Design review of a minibinder against a Chloroflexota glutaredoxin domain-containing protein

The target was a glutaredoxin domain-containing protein from Chloroflexota, with the sequence: MPLTLVMINRTSGCPQSTLARRILDDLGVDYVEQHYDVDPAVRERLLRWTGFLSIPTLYVADGDPAQPISPPEPITPGTSPRGIDRGSMLTEPSTDQLLAWLRKHGLTRASEWVLG

The starting minibinder was: NKKKKKKKKKKKLKRIKRILKDLKKEQKKSKKNLKKTKKKVKKMEKKARNSGSMKDYKEYLEELEDFQDLRKNLEKYYEVYQKFKKLYKKLKQ

This is the structural model for those sequences.
């Protein structure tokens, strides 16, 4: 069953979302972008999953883009989800974290995306 | 092998340049949104003051928070842009 990559952003964006999008585009990874400032259901899910309105938040789905393939691994309430590999979900990743996570899910074969 | 390293270096520089273009484009959009939001906040402040309505006041506060978030985000775009600009100059040497 083919996987669907979903990226939750805000329409006004942020630098980290801009970098994440560049990486996905350069690697040729297909994704569906959702915006929490447009869709209240997306906003509700983002708050439930991350405890904040943390963007970008990426997750893997396999049919319903509203449902990750597995529940994201729990984190201590009030703790930042930044850069933590939660299995199906990854929030505010570094470049290296994003690449490793994409490879883990078979979404890219690239061994590197290099800045320096 | 110098030829191989030079080719990899050129690829890195092109990638950083695309990122700088992306960041600059988003920065321009953010500046436009900030200007629009500032005008909206001023209008909503005036409406809330005139009506005395709690509903209008809460809407004003939400828009004010969005305005402040946009300002902080624009500062982040500038900082990130400068980081990549420094990286570009360093790698080009």
């Amino acid at each position: 069953m083919p996987l669907t990559l979903v990226m939750i952003n805000r329409t006004s964006g942020c630098p980290q979302s801009t970098l994440a999008r560049r990486i996905l585009d350069d690697l040729g990874v297909d994704y569906v972008e959702q915006h929490y400032d447009v869709d209240p259901a997306v906003r509700e899910r983002l708050l439930r999953w991350t405890g904040f309105l943390s963007i970008p938040t990426l997750y893997v789905a396999d049919g319903d883009p509203a449902q990750p393939i597995s529940p994201p691994e729990p984190i201590t309430p009030g703790t930042s989800p930044r850069g933590i590999d939660r299995g199906s979900m990854l929030t505010e990743p570094s470049t290296d974290q994003l690449l490793a996570w994409l490879r883990k899910h078979g979404l890219t074969r690239a061994s590197e995306w290099v800045l320096g | 092998n110098k030829k191989k390293k030079k080719k990899k270096k050129k690829k890195k520089l092109k990638r950083i340049k695309r990122i700088l273009k992306d960041l600059k484009k988003e920065q321009k959009k953010s500046k436009k949104n900030l200007k629009k939001t500032k005008k909206k906040v001023k209008k909503m402040e005036k409406k809330a003051r005139n009506s005395g309505s709690m509903k209008d006041y809460k809407e004003y506060l939400e828009e004010l928070e969005d305005f402040q978030d946009l300002r902080k985000n624009l500062e982040k775009y500038y900082e990130v842009y400068q980081k990549f600009k420094k990286l570009y100059k360093k790698l080009k040497q």

All structures and binding changes here were computed by a model, not measured.

The first candidate carried R15->Y in the binder's first helix, where arginine formed a salt bridge with target D26 and packed against W113 and L115. The mutation was predicted to be detrimental to binding and was dropped. Tyrosine lay along target R22, D26 and W113 through L115, hydrogen bonding to D26 and W113. The broader contact apparently did not make up for losing the positive charge.

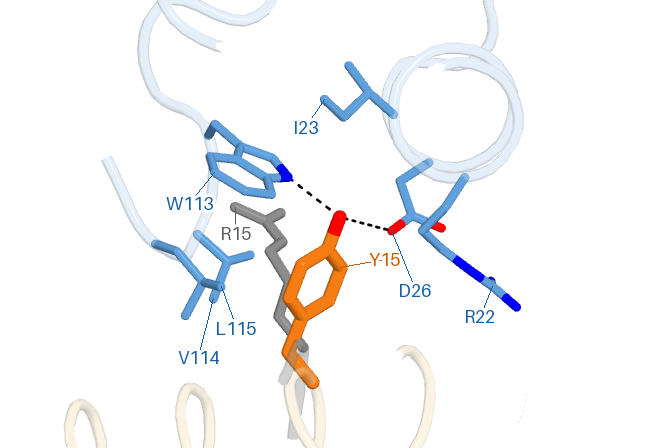
R15->Y beside target R22, D26 and W113 through L115, with the old side chain gray, the new one orange and target residues blue. Only one of the repeated predictions is pictured each time, with dashes for its possible hydrogen bonds; the text goes by what most predictions agree on, which may be fewer bonds.

Next came R18->M + D22->N + F84->W. Binder R18 paired with target D26 and sat near the like-charged R22, binder D22 paired with that same R22, and F84, in the second helix, rested on target L19 and L115. Once these were introduced, the modelled interaction weakened sharply, and no reliable bound arrangement emerged. Removing salt bridges while enlarging an interface ring may have been too much, but the effects could not be separated.

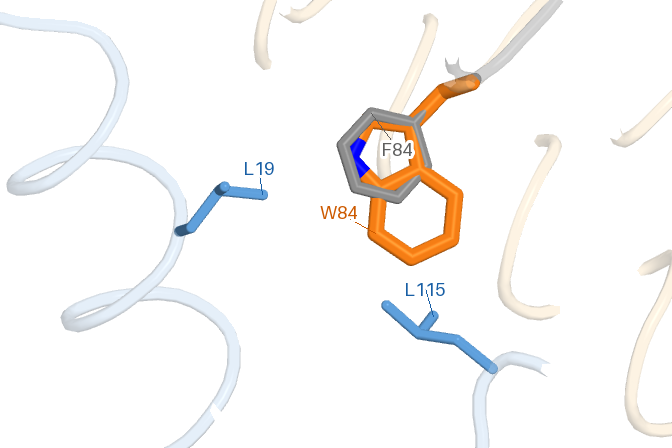
F84->W near target L19 and L115, with the variant laid onto the earlier design's pose.

E79->I altered a second-helix position with no lasting target contact. In summary, the prediction was a neutral change, and the parent sequence stayed. Isoleucine did not engage the target either.

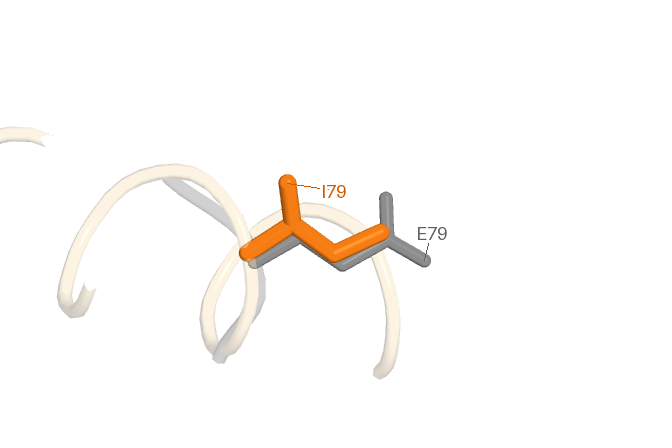
E79->I, with no target residue close enough to draw.

E62->F replaced another second-helix glutamate that made no steady contact. With the binder taking on this mutation, the predicted result was a large improvement in binding, and it became the parent sequence. The ring packed against target L47, and in later models against R43, suggesting that it reached nonpolar surface that glutamate could not use. Elsewhere, binder R15 traded its salt bridge for packing on target D26 and a hydrogen bond to the W113 backbone.

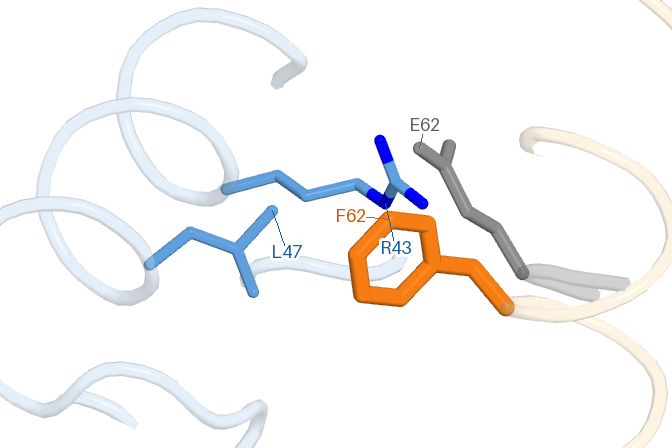
E62->F near target R43 and L47, with the old binder laid onto the new pose.

D69->G removed a second-helix side chain that had no consistent partner on the target. This binder was a stronger predicted hit than the parent sequence and replaced it. Glycine made no steady contact either, so the contacts did not explain the gain.

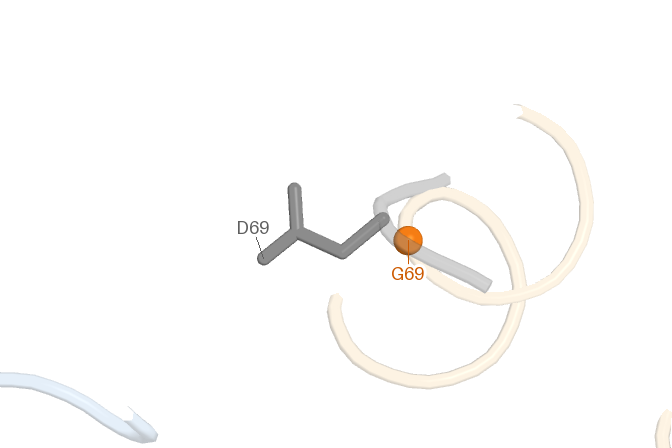
D69->G, with no target residue within drawing range.

N73->Y changed a second-helix asparagine that hydrogen bonded to the backbone of target G13 and touched P15. The variant's modelled engagement faded, and it was set aside. Tyrosine covered target G13, C14 and P15 but lost the hydrogen bond, so a compact polar group probably suited this exposed loop backbone better.

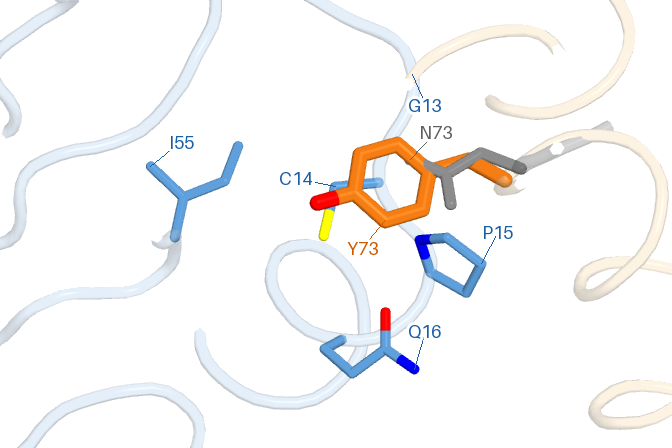
N73->Y beside target G13, C14, P15 and Q16.

F84->Y added a hydroxyl to a ring that now rested on target L19 and W113. It was predicted to harm binding and was not kept. Tyrosine contacted target L19 and L115 instead, while binder K12 lost its salt bridge to target E112 and its hydrogen bond to the V114 backbone. The polar tip may have fitted poorly in this hydrophobic patch.

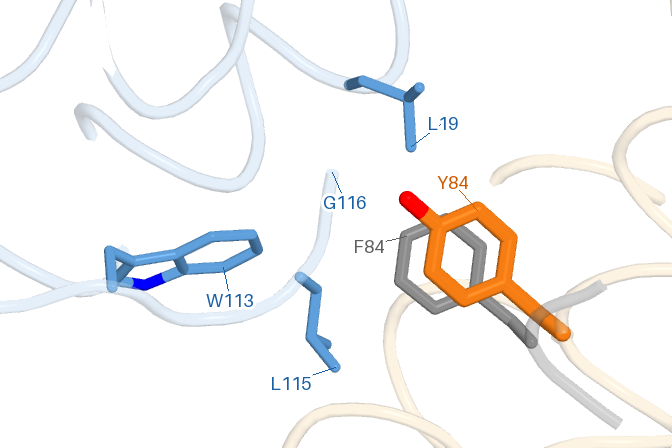
F84->Y among target L19, W113, L115 and G116.

D66->L replaced a second-helix aspartate that formed a salt bridge with target R10 and a hydrogen bond with Y36. With leucine in place, the computed interaction weakened, and the parent sequence stood. Leucine packed against target Y36 and D37 but could supply neither polar bond, a plausible source of the loss.

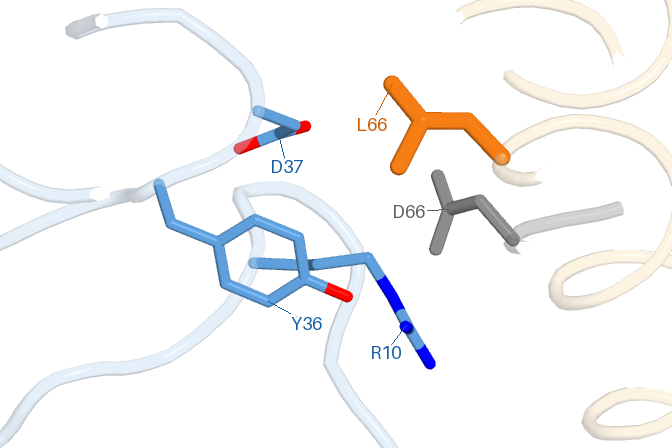
D66->L near target R10, Y36 and D37.

R18->E + D66->V + L70->I changed the binder arginine lying between target R22 and D26, the aspartate bound to R10 and Y36, and a leucine resting on R10 and G13. The set amounted to a neutral change in the prediction and was not carried forward. Binder E18 formed a salt bridge with target R22, V66 touched D37, and I70 kept only R10. Turning repulsion from R22 into attraction may have offset the loss of the aspartate, though no candidate tested that alone.

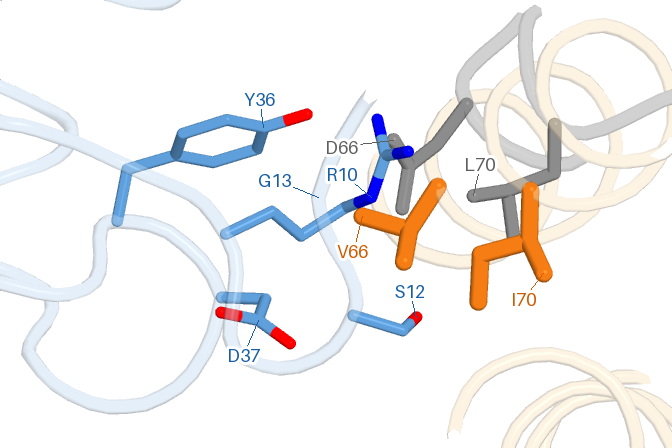
D66->V and L70->I near target R10, G13, Y36 and D37.

K76->E reversed the charge of a second-helix residue that only grazed target P15. The expected result was essentially no change in binding, so K76 remained. Glutamate packed against target P15 and hydrogen bonded to Q16, but these probably peripheral contacts brought no clear benefit.

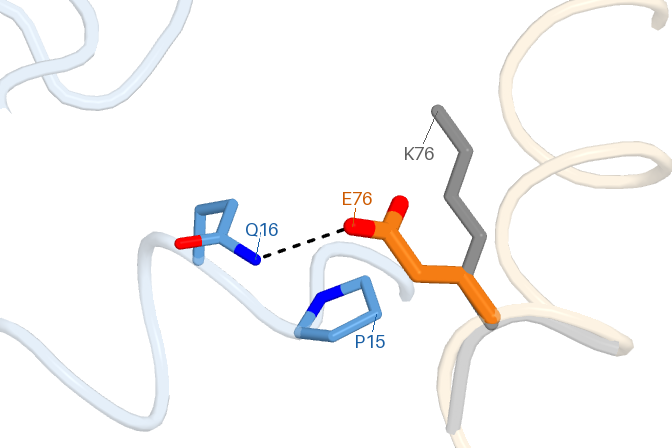
K76->E beside target P15 and Q16.

D66->N kept the size of the aspartate bound to target R10 and Y36 but removed its charge. This binder was a weaker predicted hit than the parent sequence and was dropped. Asparagine made hydrogen bonds involving target R10, D37 and R43, yet lost the salt bridge and the bond to Y36. Together with the leucine result, this suggested that the carboxylate mattered unless other mutations compensated.

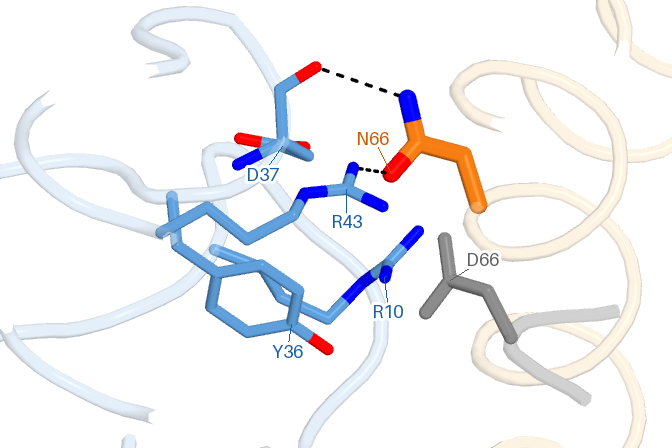
D66->N among target R10, Y36, D37 and R43.

E26->T shortened a first-helix side chain that lay against target T18. Predicted engagement fell steeply, and the mutation was rejected. Threonine still touched target T18 and even hydrogen bonded to it, so local contacts did not explain the drop. Binder K12 lost its bonds to target E112 and V114, but that had also happened in the neutral R18->E + D66->V + L70->I candidate.

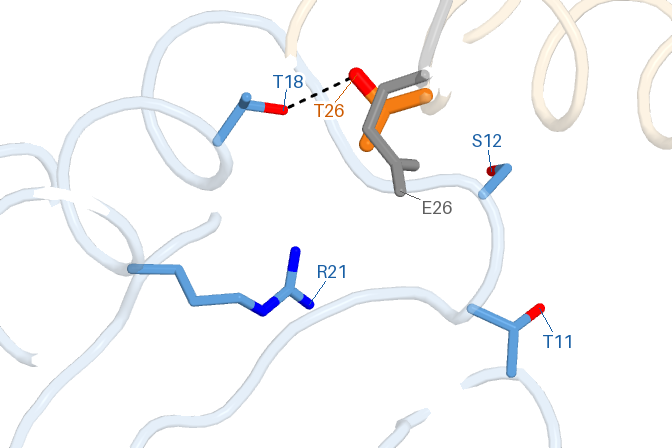
E26->T near target T11, S12, T18 and R21.

In I19->V + K29->Q + D66->G, the original binder I19 sat against target T18, L19, R22 and W113, K29 touched S12, and D66 held R10 and Y36. The combination was predicted to be highly detrimental and was discarded. Valine retained only target L19 and W113, while Q29 and G66 had no steady contacts. Binder N33 and L70 also let go of the target's R10 to G13 loop. Thinning the interface in several places probably added up, with no single mutation identifiable as the cause.

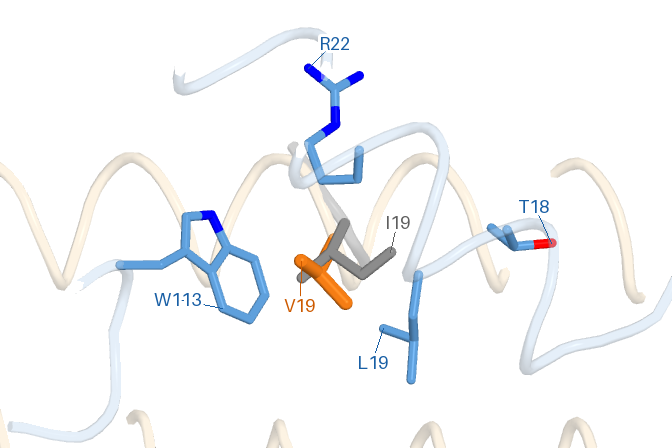
I19->V beside target T18, L19, R22 and W113.

R15->I replaced the arginine that packed against target D26 and W113 and hydrogen bonded to the W113 backbone. The modelled interaction became far weaker, and arginine stayed. Isoleucine touched target V114 and L115 instead, and binder K12 lost its hold on E112 and V114. Since tyrosine had also scored below arginine, the site seemed to prefer a long, flexible, positive side chain, even without a steady salt bridge.

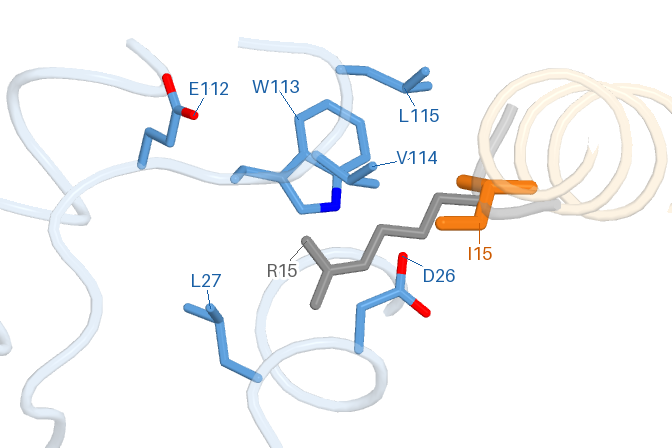
R15->I near target D26, L27 and E112 through L115.

F62->Y + N73->Y + F84->W changed the binder ring on target R43, the asparagine bonded to G13 and the ring on L19 and W113. The prediction was a major setback, and none was kept. Binder Y62 hydrogen bonded to target R43 and reached L47 and L53, W84 spread onto V114 and L115, and Y73 again lacked the G13 bond. Binder I19 lost target T18 and R22, hinting that the added bulk disturbed the fit. Only N73->Y had been shown to be unfavorable alone.

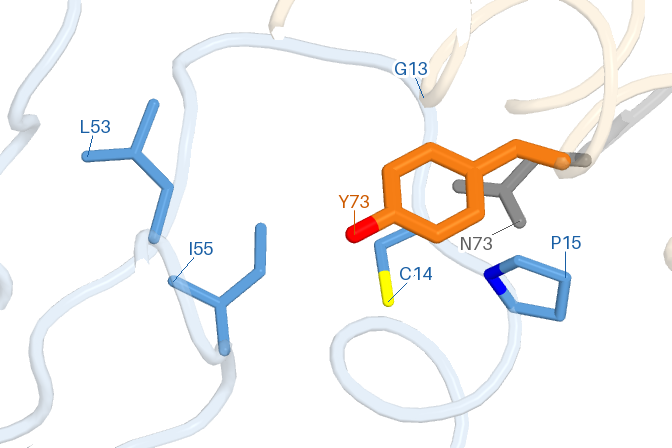
N73->Y near target G13, C14, P15, L53 and I55.

M44->L + E63->W + Y77->F involved two binder positions without steady contacts and a second-helix tyrosine that covered target G13, C14 and P15 while hydrogen bonding to the C14 backbone and T18. The computed result was an improvement in binding, and all three entered the parent sequence. L44 stayed off the target, W63 packed against target D37, and F77 kept the ring's packing without the hydrogen bonds. Binder L23, T37 and E65 gained contacts with target P15, R10 and L53, respectively. The hydroxyl thus appeared dispensable in this combination, but no mutation could be credited individually.

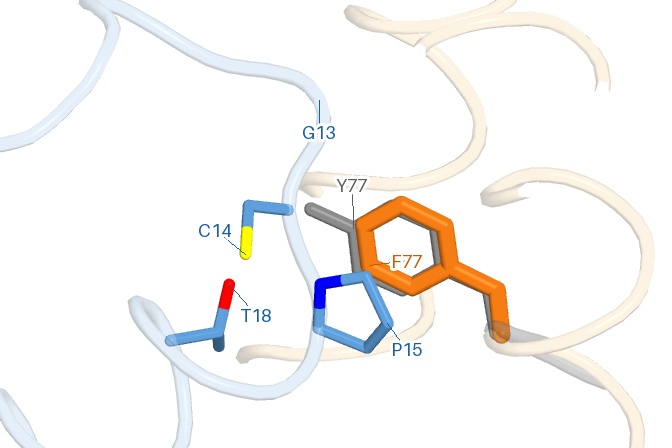
Y77->F beside target G13, C14, P15 and T18.

D22->K + E59->K + F77->V altered binder acids paired with target R22 and R43, respectively, and the ring over G13 through P15. This binder was a far weaker predicted hit than the parent sequence and was dropped. The model found no dependable placement for it. Lysines facing arginines would be expected to repel, and valine would cover less of the loop, though their separate effects were unknown.

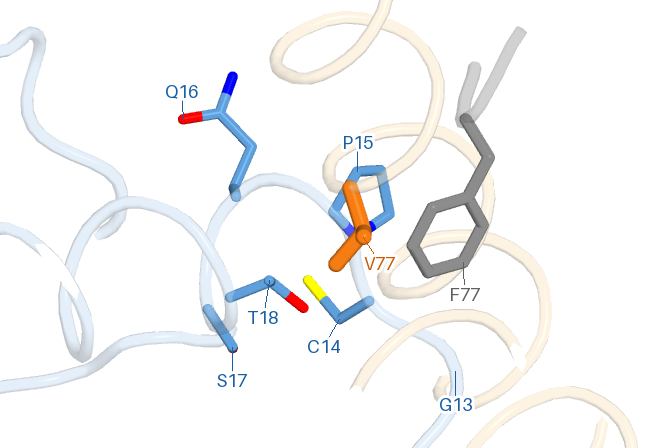
F77->V near target G13 through T18, with the variant laid onto the earlier design's pose.

The best design carried M44->L + E62->F + E63->W + D69->G + Y77->F. It was predicted to bind far better than the start, with a confidently modelled interface, and its sequence was: NKKKKKKKKKKKLKRIKRILKDLKKEQKKSKKNLKKTKKKVKKLEKKARNSGSMKDYKEYLFWLEDFQGLRKNLEKFYEVYQKFKKLYKKLKQ

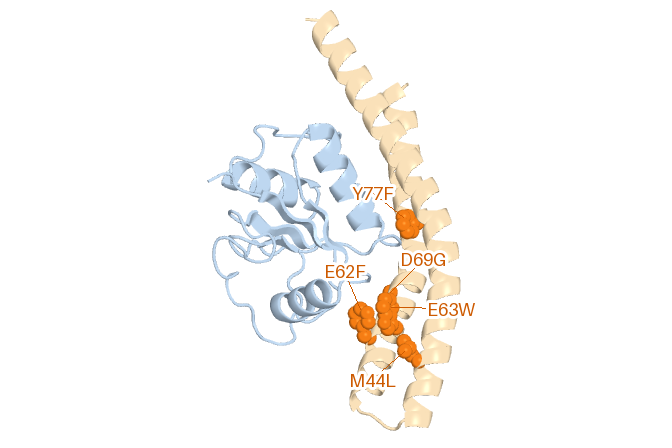
The final complex, with the target pale blue, the binder pale orange and side chains that differ from the start as orange spheres.

Overall, the predictions favored an aromatic ring at binder position 62, finally seated against target Y36, R43 and L53, which gave the largest gain. They also favored F84 and I19 on the hydrophobic patch around target L19 and W113, a ring at 77 over G13 through P15, and the compact, polar N73 at the G13 backbone. Among charged binder residues, R15 was preferred beside target D26 and W113, and D66 at R10 and Y36. Binder D22 and E59 complemented target R22 and R43, though they were changed only in combinations. E26 and G69 were favored for unclear reasons, and W63 and L44 only as part of a set, while positions 76 and 79 tolerated the substitutions tried. The predictions argued against tyrosine at 15, 73 or 84, short branched residues at 15 or 26, uncompensated loss of charge at 66 and, more tentatively, lysines facing the target's arginines.